The target is a Holliday junction resolvase from an unclassified Caudoviricetes virus.

Target sequence: MSTRSKSDEQEQYVANYLDGEVTPNSGAGHTKKGDVLVDKFYLVECKTKMQPTTQFTIKKEWLTKLQGQSLAMHRPYTALVFDFGKVGEEYAVIPLQDLKDYIEKLKGEL

Starting nanobody, numbered sequentially along the chain: QVKLQQSGGGLVQPGGSLRLSCAASESVPRLSLMGWYRQAPGNQRELVATIFGPTKTQYADSVKGRFTISRDNAKNTVYLQMNNLEPGDTAVYYCNLIIYHLDEPDDEYWGQGTQVTVSS

Computed backbone of the complex, before any changes:
């Protein structure tokens, strides 16, 4: 399975799981902006490995680039979604502010 | 046709404070994105801060800890409190509003711009 084919598989899995859609490529000199769109509010970047692994390194530049893309697309929420080489076993990296907000919403439901 | 009316800029010394205001001419949905951008001469317009809904904020790294965005939906107004101003904050500041639509393109509005000058 090629690197592109596995990345496409993961992106489609994540899109289906979140009830979103894979971002379209645009224009000449195609630069893909994020990987998955969810509703009007989320931009998701997806990362996977070609082979199973026990570790995954997160680069700060991925998070800062994703923030810039999300602002350009008017999407206030971002997530970096990754796995360790097995599509379907994803984790999400989100800003701590978002986690705090989700925790506060759960408290309000009690 | 929403119009965004800005106020509150001016000339201030380094270390000073200013508060920018931006009022929409009509009711603004609670789940909308409001923000502040700035443009210095010879530069591209850059993000300063955004607020989505009542609490979801983002800030440019250069202003974190010094600037605070807030909104008052009853007044259809967004604010930018700017503290510890530096000469590098000198720019025209623009208010921005995004109104989301599920089945149509989103609406985007810009204010007229407000000059902020930080000079010793």
């Amino acid at each position: 399975m090629s690197t592109r084919s596995k990345s496409d598989e993961q992106e489609q899995y994540v899109a289906n799981y979140l009830d979103g859609e894979v971002t379209p490529n645009s224009g000449a000199g195609h630069t893909k902006k994020g990987d998955v769109l969810v509703d009007k509010f989320y931009l998701v970047e997806c990362k996977t490995k070609m082979q199973p692994t026990t570790q995954f390194t997160i680069k700060k530049e991925w998070l800062t680039k994703l923030q810039g893309q999300s602002l350009a697309m008017h999407r206030p929420y971002t997530a970096l979604v990754f796995d360790f080489g097995k599509v379907g076993e994803e984790y999400a990296v989100i800003p701590l502010q978002d986690l705090k907000d989700y925790i506060e919403k759960l408290k309000g439901e009690l | 046709q929403v119009k965004l009316q800005q106020s509150g800029g001016g000339l201030v010394q380094p270390g000073g404070s200013l508060r920018l205001s931006c009022a929409a001419s009509e009711s603004v949905p609670r789940l909308s994105l409001m923000g502040w951008y700035r443009q210095a001469p010879g530069n591209q317009r850059e993000l300063v801060a955004t607020i989505f809904g009542p609490t979801k904020t983002q800030y440019a790294d250069s202003v974190k800890g010094r600037f605070t965005i807030s909104r008052d939906n009853a007044k259809n107004t967004v604010y930018l409190q700017m503290n510890n101003l530096e000469p590098g904050d000198t720019a025209v500041y623009y208010c921005n509003l995004i109104i989301y639509h599920l089945d149509e393109p989103d609406d985007e509005y810009w204010g007229q711009g407000t000059q902020v000058t930080v000079s010793s």

All structures and effects described here are computed by a structural model, so they are plausible but have not been checked by experiment.

## Design 1: positions 33 and 54

The binder's swaps are L to M at position 33, in CDR1, and P to E at position 54, in CDR2. L33 rests against the target's H74, while P54 has no lasting contact.

Predicted binding is stronger, and both swaps carry forward. M33 reaches the target's P76 as well as H74, and E54 stays clear. The longer, flexible methionine may fit this surface better, though the swaps are not tested separately.

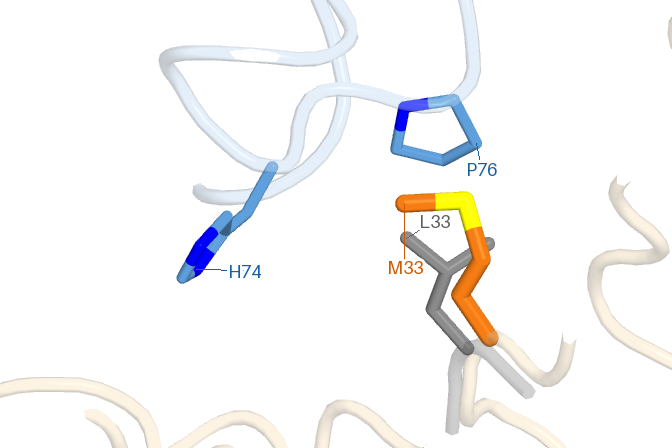
L to M at position 33 beside H74 and P76, with the old side chain gray, the new one orange and target residues blue. Dashes in these pictures mark polar contacts in a single prediction; only those that persist from model to model count as bonds in the text.

## Design 2: positions 59 and 98

This design swaps Y to I at position 59, in CDR2, and I to K at position 98, in CDR3. Y59 only grazes the target's Q67, and I98 sits against its H74.

Predicted binding is much weaker, so both swaps are dropped. The model cannot place the binder reliably, leaving no contacts to read. A charge where a nonpolar side chain met H74 is one possible cause.

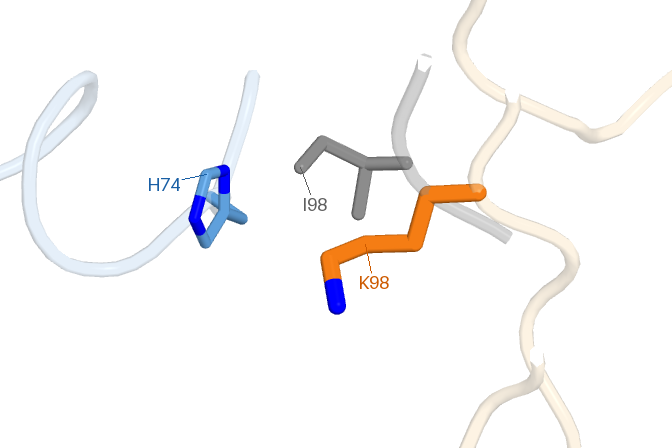
I to K at position 98, with the target's H74.

## Design 3: positions 56 and 106

The swaps are K to Y at position 56, in CDR2, and D to Q at position 106, in CDR3. K56 lies against the target's Y77 and forms a salt bridge with its D98. D106 pairs with the target's K40 and hydrogen bonds to H74.

The result is much weaker predicted binding, again with no dependable pose. Both replacements are neutral, so the loss of charge pairing is a likely reason.

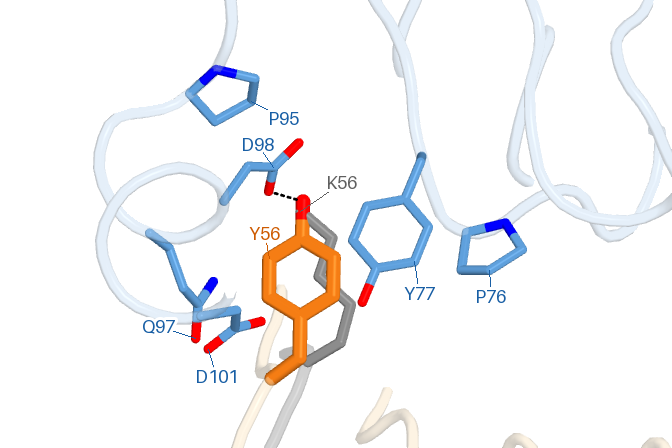
K to Y at position 56, with target residues including Y77 and D98.

## Design 4: positions 98 and 104

Both swaps fall in CDR3: I to Y at position 98 and E to G at position 104. I98 contacts the target's H74, and the binder's E104 just brushes K40.

With stronger predicted binding, this becomes the best design so far. Y98 still meets H74 and G104 remains marginal. The binder's K56 gains contact with P76, while M33 loses H74. An aromatic ring may suit the histidine, or glycine may relax the loop, but the contacts do not settle it.

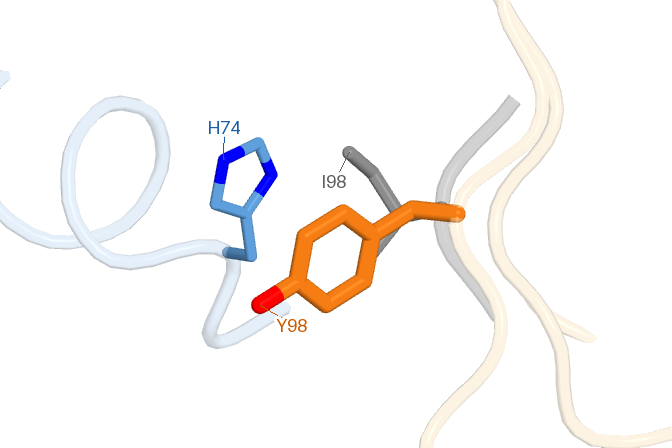
I to Y at position 98, with the target's H74.

## Design 5: positions 98 and 106

Next come Y to N at position 98 and D to S at position 106. The tyrosine lies against the target's H74, and the aspartate pairs with its K40.

Predicted binding is far weaker, and no trustworthy pose emerges. Asparagine offers little packing surface and serine has no charge, so either could be responsible. Design 4 stays in place.

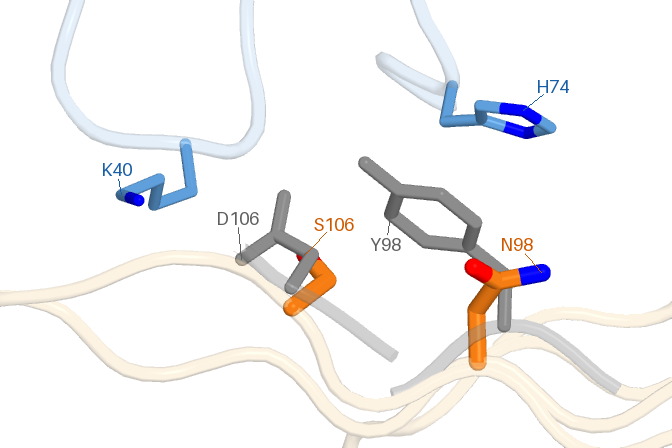
Y to N at position 98 and D to S at position 106, with the target's K40 and H74.

## Design 6: positions 50 and 101

Here the swaps are T to E at position 50, in CDR2, and H to Y at position 101, in CDR3. T50 skims the target's L71, and H101 hydrogen bonds to K40 through its backbone.

This pair gives weaker predicted binding. Y101 keeps the backbone bond, but E50 presses against L71 and the binder shifts. Its R30 finds salt bridges with the target's D101 and E104, while its M33, L47 and F52 lose contact with P76, L71 and F41, respectively. A carboxylate beside leucine may be what unsettles this nonpolar packing.

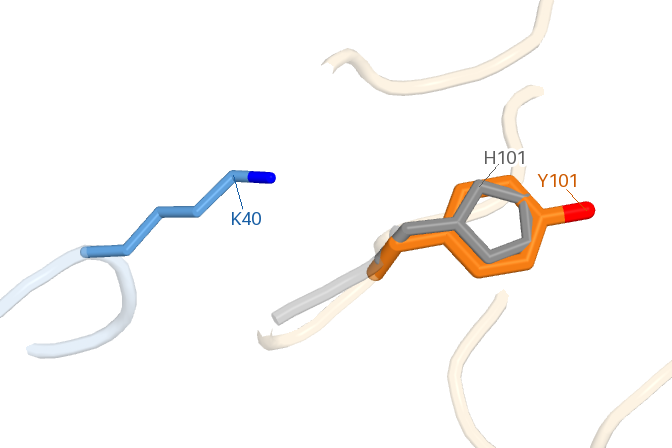
H to Y at position 101 beside the target's K40, with the old binder overlaid on the new pose.

## Design 7: positions 52 and 98

The swaps are F to Y at position 52, in CDR2, and Y to F at position 98. F52 nestles among the target's F41, P76 and Y77, while Y98 meets H74.

Predicted binding comes out weaker. Both rings keep their partners, and the binder's L102 and G104 even add contacts, so the contacts do not explain the result. A hydroxyl may be unwelcome at 52, useful at 98, or both.

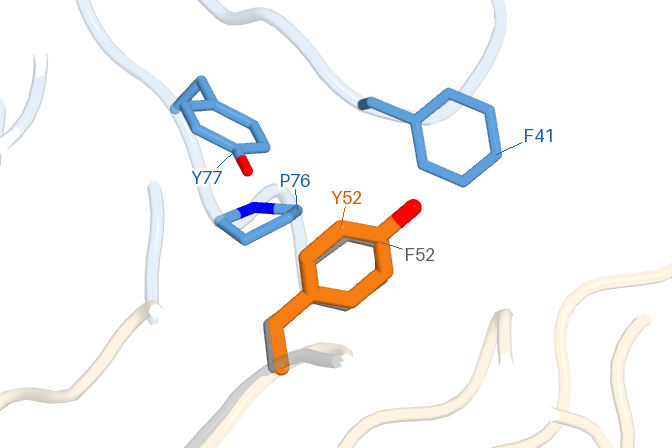
F to Y at position 52, with the target's F41, P76 and Y77.

## Design 8: positions 100 and 102

Within CDR3, the swaps are Y to L at position 100 and L to T at position 102. Y100 rests on the target's F41 and H74 and hydrogen bonds to the H74 backbone. L102 hardly reaches K40.

Much weaker binding is predicted. L100 touches K40 and F41 but loses H74, and T102 stays peripheral. Leucine's side chain cannot hydrogen bond, which probably contributes to the loss.

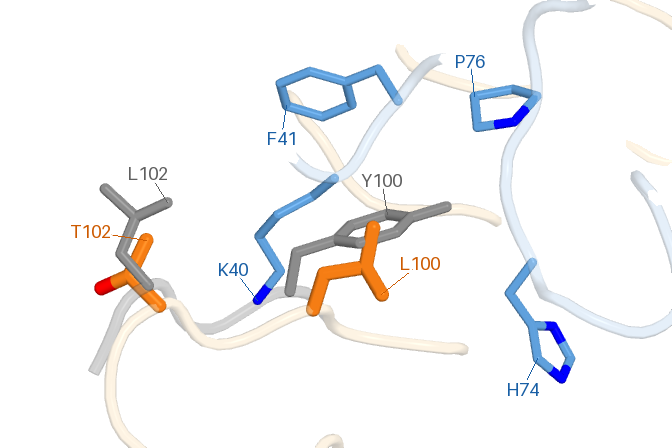
Y to L at position 100 and L to T at position 102, with the target's K40, F41, H74 and P76.

## Design 9: positions 100 and 102

The same sites now take Y to W at position 100 and L to F at position 102. As before, Y100 engages the target's F41 and H74, and L102 grazes K40.

Predicted binding is again much weaker. W100 keeps the bond to the H74 backbone and spreads onto K40 and P76, while F102 meets K40 and F41. However, the binder's M33 trades P76 for H74, and its Q58 loses a hydrogen bond to Q67. The larger rings may distort the fit, so added contact need not help.

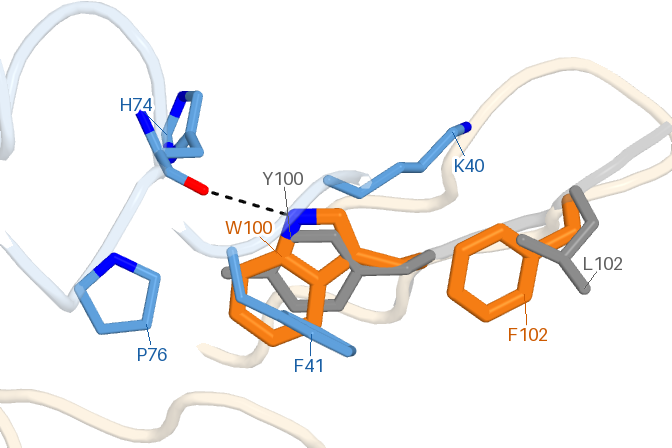
Y to W at position 100 and L to F at position 102, with the target's K40, F41, H74 and P76.

## Design 10: positions 52 and 58

In CDR2, the swaps are F to V at position 52 and Q to K at position 58. F52 contacts the target's F41, P76 and Y77. Q58 hydrogen bonds to Q67 and leans on L71.

The model predicts far weaker binding. V52 retains only P76, and K58 scarcely reaches Q67 or L71. Valine is probably too small to span the aromatic patch, and lysine may be a poor match for the uncharged helix surface.

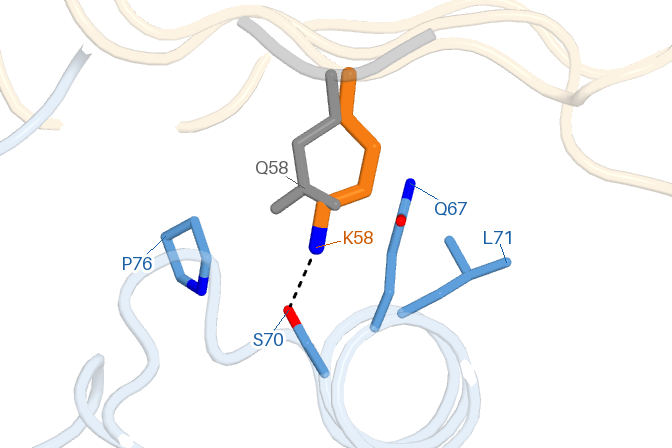
Q to K at position 58, with the target's Q67, S70, L71 and P76.

## Design 11: positions 58 and 102

This design swaps Q to F at position 58 and L to Y at position 102. Q58 bonds to the target's Q67 and touches L71, while L102 sits at the fringe of K40.

Predicted binding is stronger, making this the best design so far. F58 gives up the hydrogen bond but lies against both Q67 and L71. Y102 rests on the target's D39 and K40 and hydrogen bonds to D39. A flat ring on the helix and a polar-tipped ring on the charged loop could each contribute.

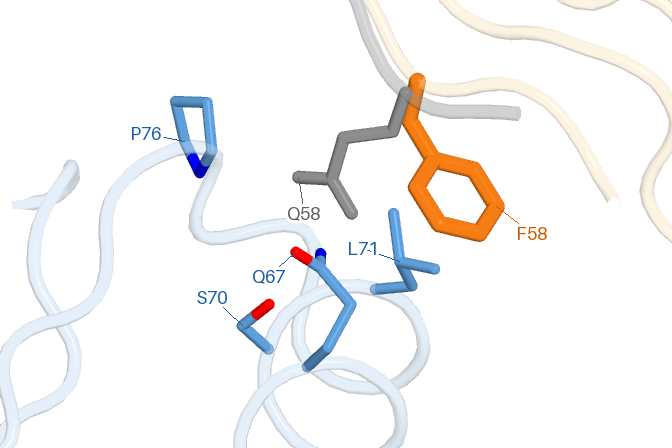
Q to F at position 58, with the target's Q67, S70, L71 and P76.

## Design 12: positions 55 and 98

The swaps are T to P at position 55, in CDR2, and Y to I at position 98. T55 lightly touches the target's Q97 and D101, and Y98 lies against H74.

Predicted binding is weaker than for design 11. P55 settles against the target's D101 and I98 still meets H74, so the contacts show no clear cause. Proline may constrain the loop, or isoleucine may cover the histidine less well.

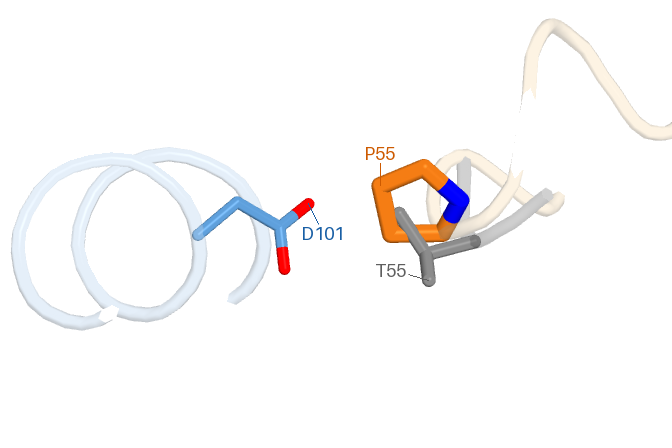
T to P at position 55, with the target's D101.

## Design 13: positions 102 and 106

Now the swaps are Y to H at position 102 and D to W at position 106. Y102 engages the target's D39 and K40, and D106 forms a salt bridge with K40.

Predicted binding turns out much weaker. H102 only brushes K40, and W106 finds no stable partner. Histidine is probably too short to reach D39, and tryptophan cannot replace the negative charge.

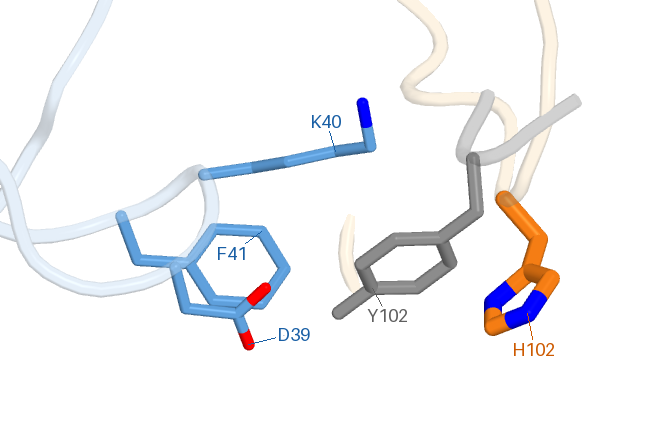
Y to H at position 102, with the target's D39, K40 and F41.

## Design 14: positions 98 and 106

This design combines Y to G at position 98 with D to S at position 106. Y98 covers the target's H74, while D106 pairs with K40.

The outcome is far weaker predicted binding. G98 hardly touches H74, and S106 bonds to that histidine instead of K40. The binder's Y100 also loses F41, and Y102 loses D39. Removing a ring and a charge together seems to loosen much of CDR3.

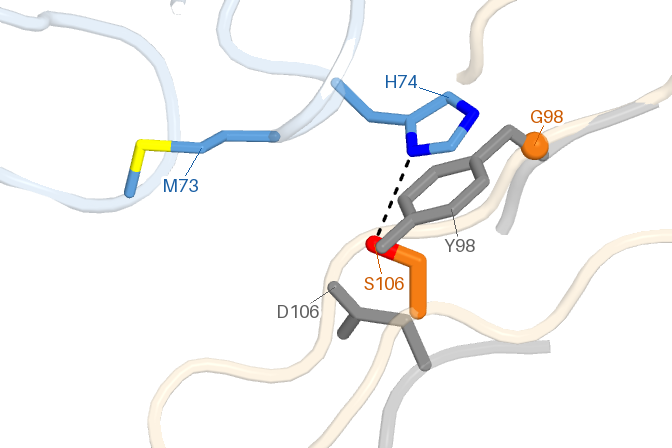
D to S at position 106 and Y to G at position 98 near the target's M73 and H74, with the old binder overlaid on the new pose.

## Design 15: positions 100 and 102

The swaps are Y to R at position 100 and Y to L at position 102. Y100 contacts the target's K40, F41 and H74 and bonds to the H74 backbone. Y102 holds D39 and K40.

Binding is predicted to be much weaker. R100 hydrogen bonds to the backbone of K40, M73 and H74, but it leaves F41 and approaches the target's positive R75. L102 keeps only K40. Charge repulsion and lost ring packing likely outweigh the new bonds.

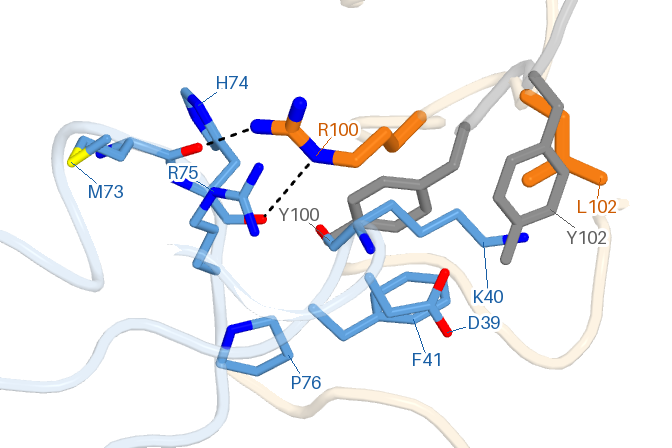
Y to R at position 100 and Y to L at position 102, with target residues including D39, K40, F41, H74 and R75.

## Design 16: positions 100 and 108

Here CDR3 takes Y to L at position 100 and E to I at position 108. Y100 spans the target's K40, F41 and H74, while E108 only skims H74.

Weaker predicted binding follows. L100 again loses H74 and the backbone bond, and I108 makes no lasting contact. The binder's L47, F52 and K56 also lose packing, which new contacts from R30, T50 and E54 apparently fail to offset. As in design 8, leucine looks like a poor substitute at 100.

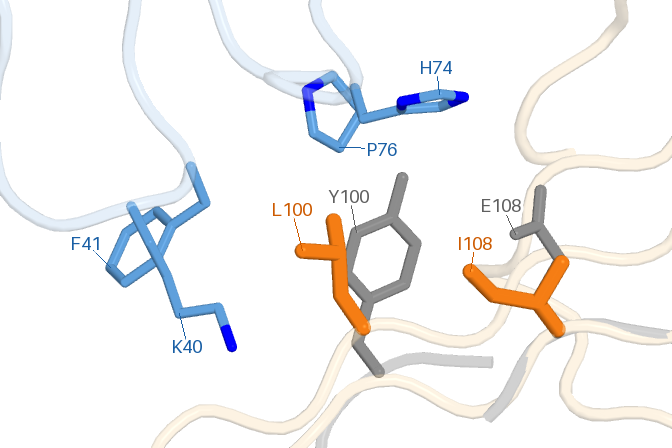
Y to L at position 100 and E to I at position 108 near the target's K40, F41, H74 and P76, with the old binder overlaid on the new pose.

## Design 17: positions 98 and 102

The swaps are Y to I at position 98 and Y to L at position 102, both restoring starting residues. Y98 meets the target's H74, and Y102 engages D39 and K40.

Predicted binding is weaker, and neither swap is kept. I98 still contacts H74 and the binder's G104 adds a backbone bond to K40, but L102 loses D39 and barely reaches K40. At least one of these tyrosines appears to matter.

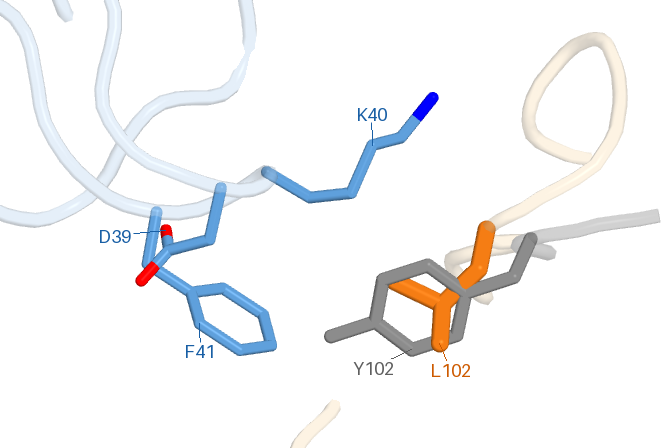
Y to L at position 102, with the target's D39, K40 and F41.

## The best design and what the target wants

Design 11 is the best overall, with a confidently modelled interface and much stronger predicted binding than the start. It carries M33, E54, F58, Y98, Y102 and G104.

Final sequence: QVKLQQSGGGLVQPGGSLRLSCAASESVPRLSMMGWYRQAPGNQRELVATIFGETKTFYADSVKGRFTISRDNAKNTVYLQMNNLEPGDTAVYYCNLYIYHYDGPDDEYWGQGTQVTVSS

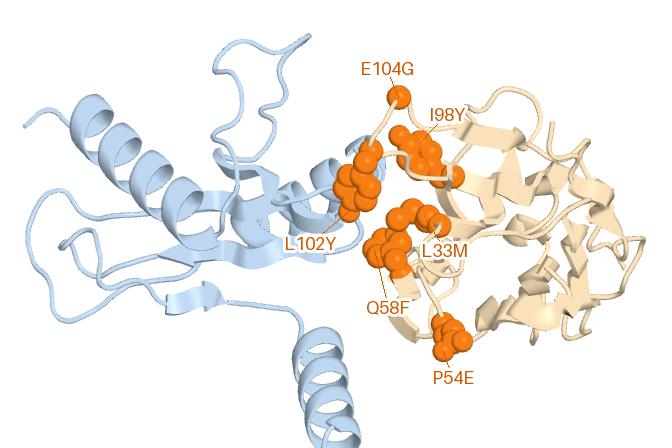
The final complex, with the target pale blue, the binder pale orange and side chains that differ from the start as orange spheres.

Because the swaps come in pairs, preferences at single positions are inferences. The predictions favor a nonpolar, largely aromatic center: the binder's F52 against the target's F41, P76 and Y77, its M33 against H74 and P76, and its F58 against Q67 and L71, with framework residue L47 also on L71.

In CDR3 they favor tyrosine at 98, 100 and 102. Y98 covers the target's H74, Y100 combines ring packing with a bond to the H74 backbone, and Y102 reaches D39. Around this center, they favor keeping the binder's K56 paired with the target's D98, and the binder's D106 with the target's K40. The binder's T57 and H101 add backbone bonds to Q97 and K40.

The predictions argue against neutralizing those salt bridges, shrinking the side chains at 52 or 98, placing charges beside the target's L71, or bringing a positive charge near its R75. Bulk alone is not favored either: tyrosine's particular size and hydroxyl appear to suit position 100 better than leucine, arginine or tryptophan.